Refining a nanobody against a bacterial SnoaL-like domain-containing protein

The surface that this nanobody covered on its target, a bacterial SnoaL-like domain-containing protein, consisted mostly of beta strands and the C-terminal tail, with hydrophobic side chains lying among charged ones. All structures and effects on binding were computed rather than measured.

Target sequence: MSGKVPAARQELITGFYAAFNRRDLDALLGALTADVVWPDGSKGGSLSGTDEVRDHWTRQWAQSNPSFVPTGFRPEKDGRVAVLVRQVVKDKAGATLSEGQVIHVYRFAEDLVSEMEIREI

Starting nanobody, numbered sequentially along its chain: EVQLLESGGGEVQPGGSLRLSCAASGFTISDYAISWYRQAPGKQREWVSTITRDGETFYAESVKGRFTISRDNAKNTLYLQMSSLRAEDTAVYYCATWMPIGGGNVRLSILYWGQGTLVTVKP

The first mutant carried R107N in CDR3, where the arginine's backbone hydrogen-bonded to target S98. For this binder, the replacement was predicted to be binding-neutral. N107 only grazed target L97, S98 and E99, suggesting that the bond mattered little. The starting design was retained.

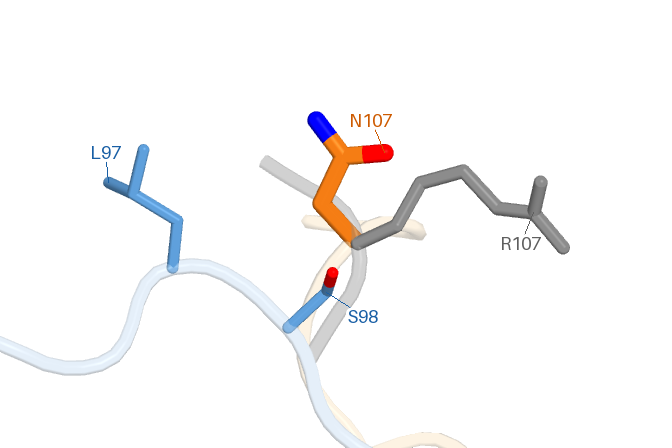
R107N is shown near target L97 and S98, with the old side chain gray, the new one orange and target residues blue. Only one of the repeated predictions is pictured each time, with dashes for its possible hydrogen bonds; the text counts only contacts that most of the models share.

In R53K/T57A/R107G, the original R53 made a salt bridge with target E120 and a backbone hydrogen bond with I121, while T57 brushed target R74 and R107 bonded to target S98. The modelled effect was to weaken binding greatly. No reliable pose emerged. Lysine may have mimicked arginine poorly, but no replacement was isolated.

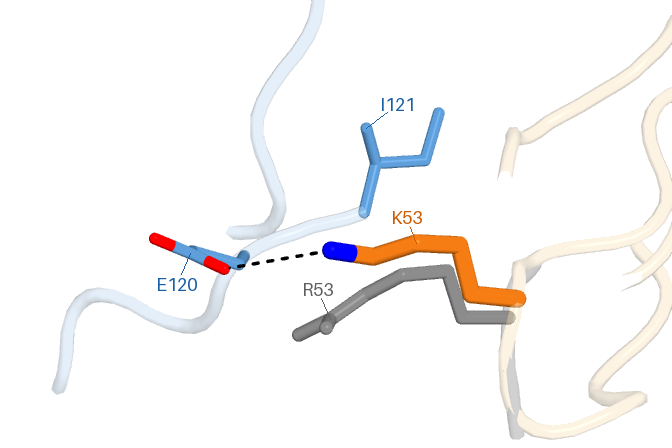
R53K is shown with target E120 and I121.

D54R changed a CDR2 residue without steady target contact. Predicted affinity improved, making this the best design so far. R54 lay near target R119, a normally repulsive pairing that did not explain the gain.

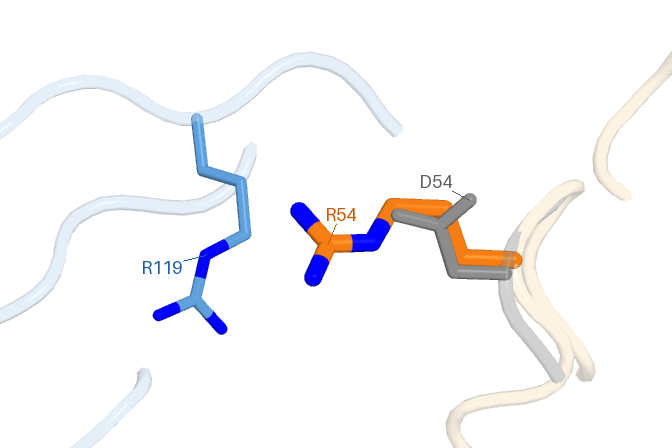
D54R is shown beside target R119.

L111Q altered a CDR3 leucine that also lacked steady contact. It was predicted to help binding and was carried forward with D54R. Q111 stayed off the target, and binder W98 stopped packing against target Q101, so the contacts offered no explanation.

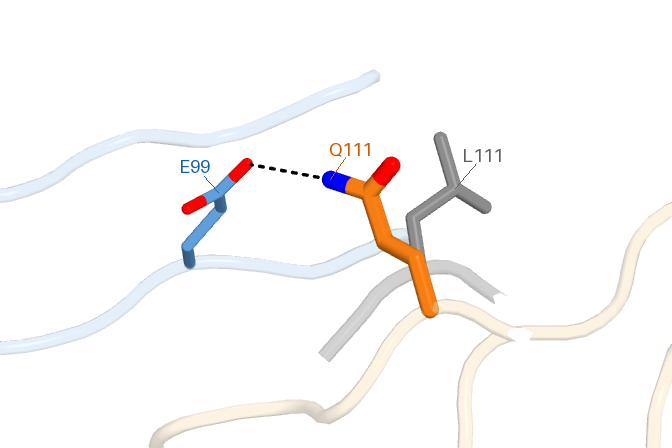
L111Q is shown with target E99.

T50Y/L108S/S109D replaced residues that respectively touched target L84, touched T96 and hydrogen-bonded to the E99 backbone. Its computed effect was to weaken binding severely, leaving no dependable pose. Tyrosine may have crowded target L84, or aspartate may have repelled target E99.

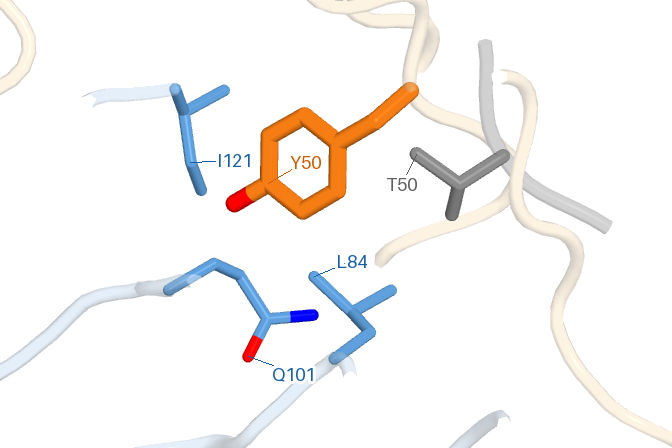
T50Y is shown among target L84, Q101 and I121.

S109L removed the hydroxyl that bonded to the backbone of target E99. Predicted affinity held steady, and the mutant was set aside. L109 skimmed target E99 and G100, binder W98 regained target Q101, and binder L108 lost its packing against target T96. These shifts may have cancelled out.

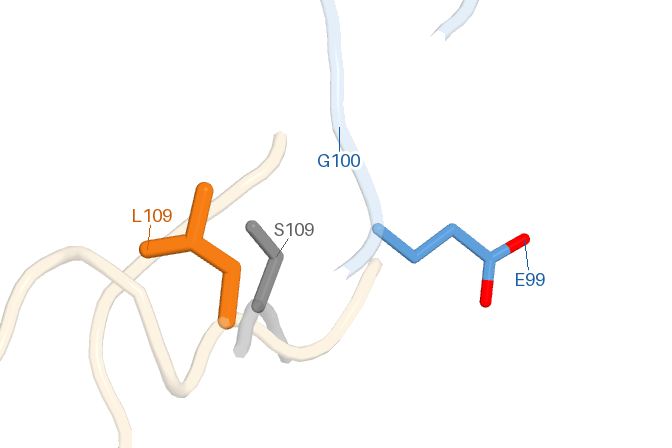
S109L is shown with target E99 and G100.

In A33I/F58W/V106D, the old A33 rested on target I121, and V106 grazed target L97. F58, in CDR2, lay against target G72, F73, R74, A82, L84 and I103. The combination was predicted to hinder binding badly. I33 added target Q101, W58 added target V83, and binder E56 gained a salt bridge with target R74, but binder T52, T57 and E61 lost interactions with target I121, R74 and Q10, respectively. The larger side chains may have displaced the binder even while touching more.

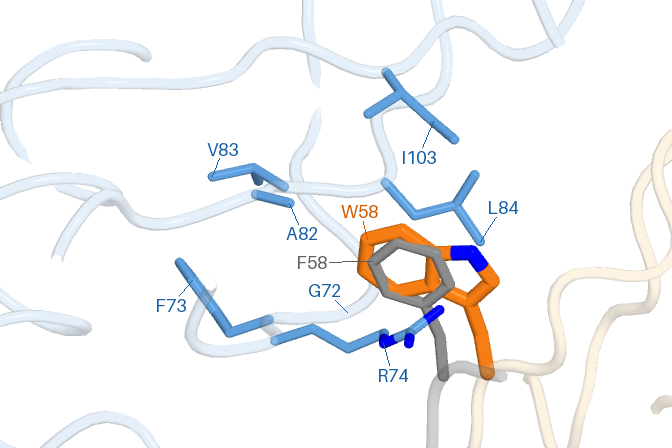
F58W is shown against target G72, F73, R74, A82, V83, L84 and I103.

A33I/T52M/F58L changed the same phenylalanine along with two residues resting on target I121. In the model, it weakened binding drastically. The binder could not be placed reliably, perhaps through crowding at target I121 or loss of the aromatic ring.

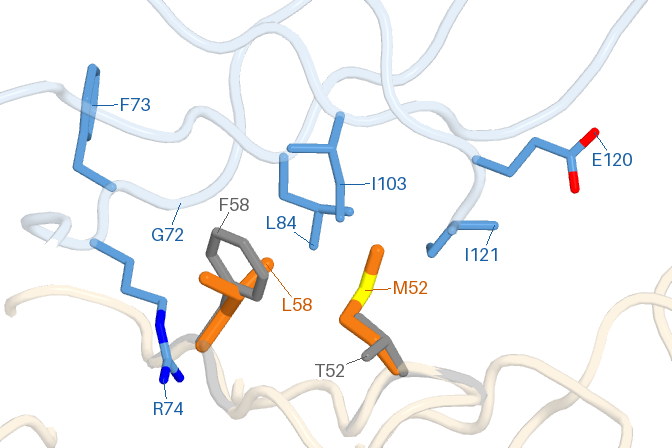
F58L and T52M are laid onto the earlier design's pose, near target residues including F73, L84, I103 and I121.

S30R/V106S/S109L replaced a CDR1 serine without steady contact, the valine grazing target L97 and the serine bonded to target E99. Predicted affinity improved, and this became the best design so far. R30 and S106 made no steady contact, while L109 skimmed target E99 and G100. Binder E61 gained a salt bridge with target K4, and W98 regained target Q101, although L108 loosened from target T96. Since S109L alone had been neutral, the gain probably required at least one of its companions.

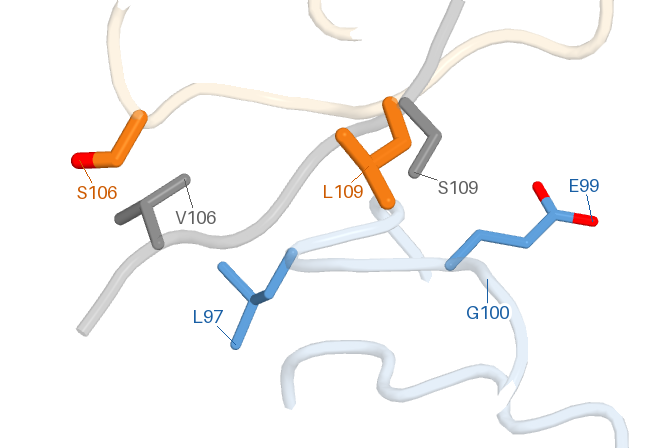
S109L and V106S are shown near target L97, E99 and G100.

D31N/I101V/L108S altered two residues without steady contact and a leucine that lightly touched target T96, L97 and S98. The set was computed to be binding-neutral and was not kept. None of the new residues engaged the target, suggesting that the leucine was dispensable.

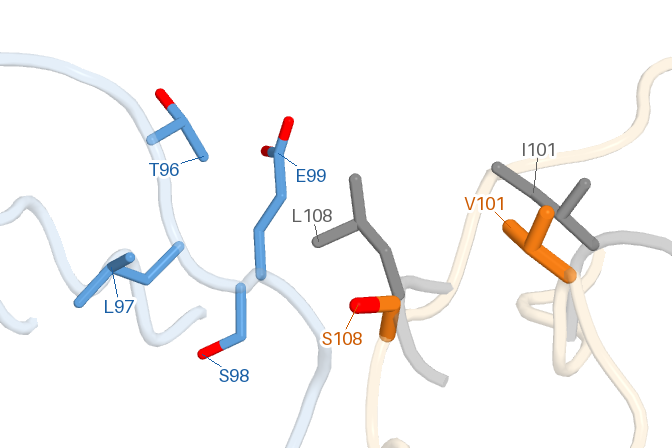
L108S and I101V are shown with target T96, L97, S98 and E99.

L109Y put a ring where leucine skimmed target E99 and G100. Its predicted effect was to weaken binding. Y109 packed against target E99, and binder L108 returned to target T96. These added contacts did not explain the loss, though the ring may have strained CDR3.

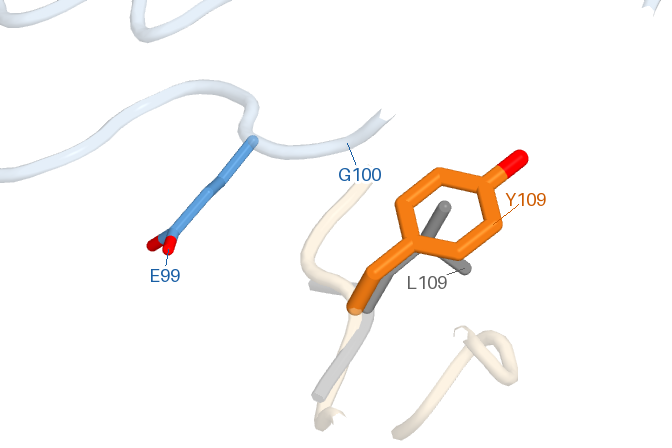
L109Y is shown beside target E99 and G100.

D31N alone removed a CDR1 charge that had no steady target partner. Modelled affinity held steady, and D31 stayed. N31 also made no lasting contact, so the charge seemed unimportant.

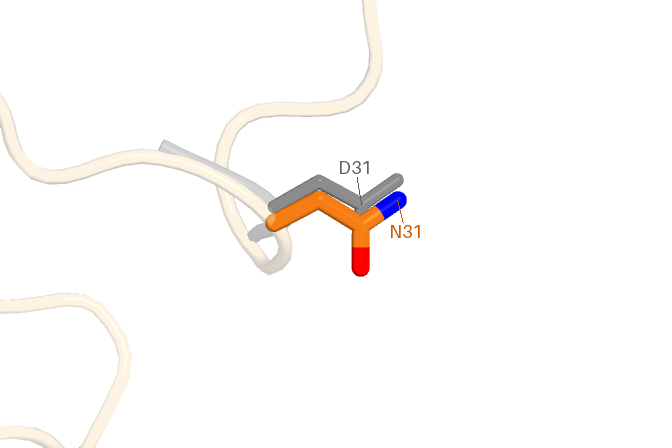
D31N is shown, with no target residue close enough to draw.

T52E/F58I/L109M changed the threonine on target I121, the phenylalanine on the patch around target L84 and the leucine near target E99. It was predicted to hinder binding severely. No trustworthy pose remained, possibly because the ring was gone or a charge faced hydrophobic target I121.

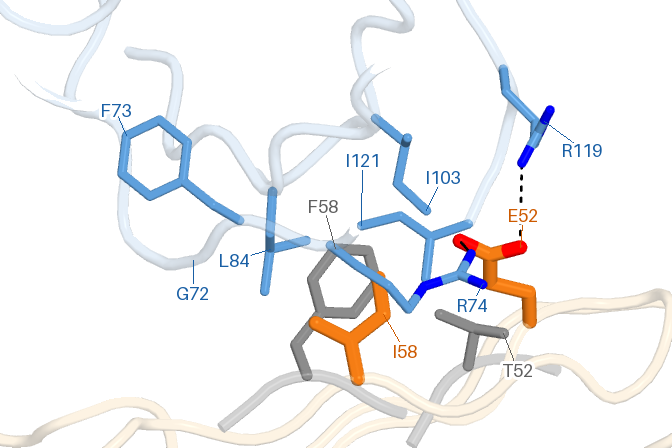
F58I and T52E are shown near target residues including F73, L84, R119 and I121.

G102P put proline at a CDR3 position without steady contact. Its computed effect was to leave binding much as it was, and glycine was retained. P102 likewise stayed clear of the target, so any stiffening apparently mattered little.

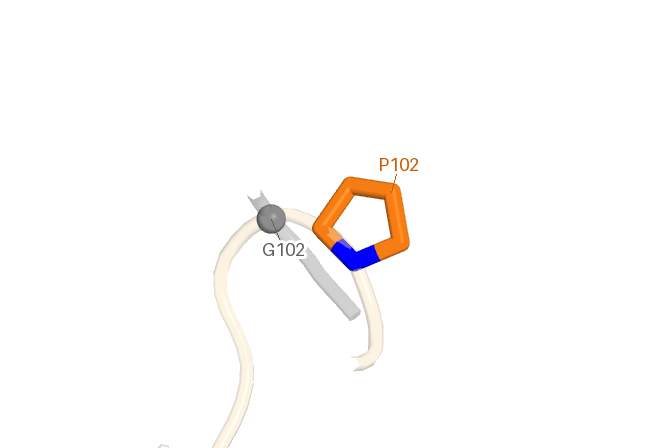
G102P is shown, with no target residue near enough to draw.

R107G removed an arginine that by now lacked steady contact. Predicted affinity held steady, and the replacement was not adopted. G107 made no lasting contact either. This pointed toward R53K or T57A as the cause of the earlier loss, although the surrounding design had since changed.

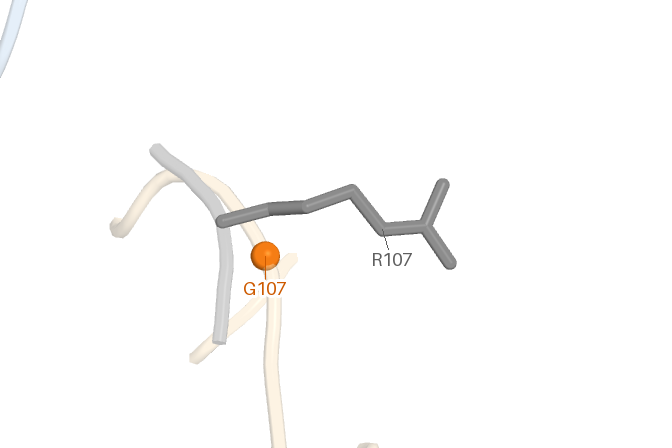
R107G is shown, with no target residue within drawing range.

T57N changed a residue whose backbone hydrogen-bonded to target R74. It was predicted to be binding-neutral and was set aside. N57 preserved the bond, presumably because either residue could supply the same backbone atoms.

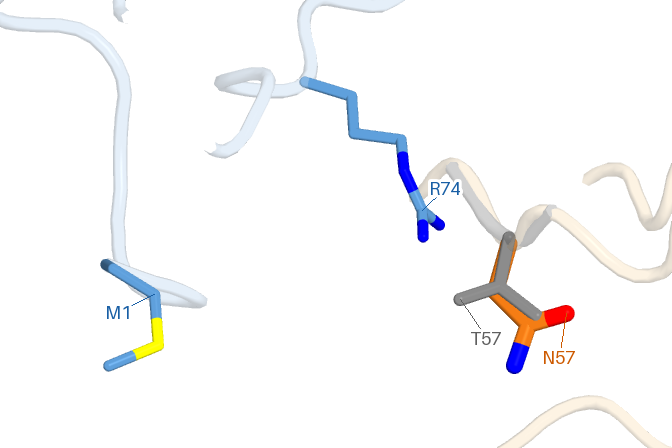
T57N is shown with target M1 and R74.

F58V alone replaced the ring lying against target G72, F73, R74, A82, L84 and I103. Its modelled effect was to weaken binding sharply, and no reliable pose survived. Valine was probably too small to cover this largely nonpolar patch. Every mutant that altered F58 had fared far worse, but only this one isolated the position.

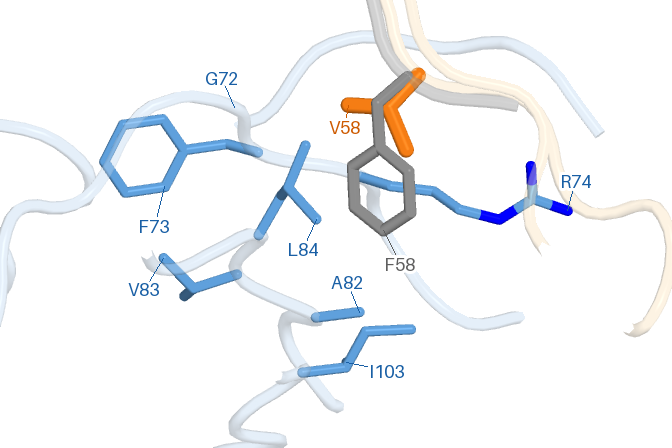
F58V is laid onto the earlier design's pose, against target G72, F73, R74, A82, V83, L84 and I103.

T52A trimmed the threonine resting on target I121. Predicted affinity held steady, and T52 stayed. A52 still touched target I121, suggesting that a methyl group sufficed. Binder R54 lost packing against target R119, perhaps offset by binder E56 no longer lying near the like charge of target E76.

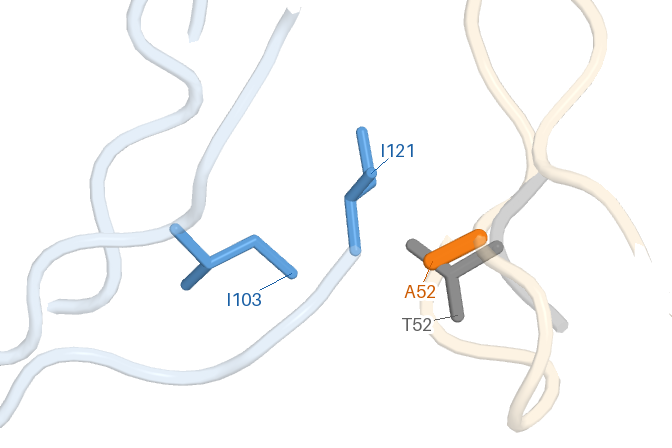
T52A is shown with target I103 and I121.

The best design overall carried S30R/D54R/V106S/S109L/L111Q and was predicted to bind far better than the start, through a confidently modelled interface.

Its sequence: EVQLLESGGGEVQPGGSLRLSCAASGFTIRDYAISWYRQAPGKQREWVSTITRRGETFYAESVKGRFTISRDNAKNTLYLQMSSLRAEDTAVYYCATWMPIGGGNSRLLIQYWGQGTLVTVKP

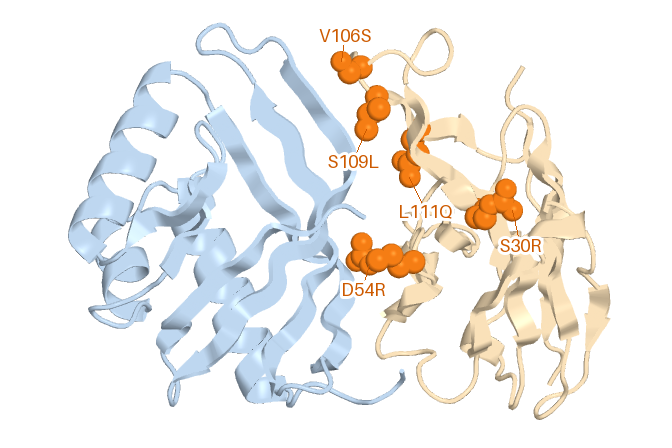
The whole final complex is shown with the target pale blue, the binder pale orange and side chains that differ from the start as orange spheres.

The predictions favored a binder that covered the target's exposed hydrophobic strand residues with closely fitting side chains. The clearest requirement was phenylalanine at binder position 58, against target A82, L84, I103 and their neighbors. Binder W47 and T50 also covered target L84, and W98 lay along target E99, G100 and Q101, though neither tryptophan was varied. Small residues at binder positions 33 and 52 appeared to suit target I121. Around this core, charged binder residues met opposite charges: R53 with target E120, E56 with target R119 and E61 with target K4. Binder position 57 contributed through its backbone and accepted threonine or asparagine.

The predicted gains came from positions at or beyond the interface rim, including arginine at 54, often without a clear explanation in the contacts. The predictions disfavored valine at 58 and tyrosine at 109 and, less certainly because they came in combinations, bulkier residues at 33, 50 or 52 and lysine at 53. They favored preserving the fitted core and varying its surroundings.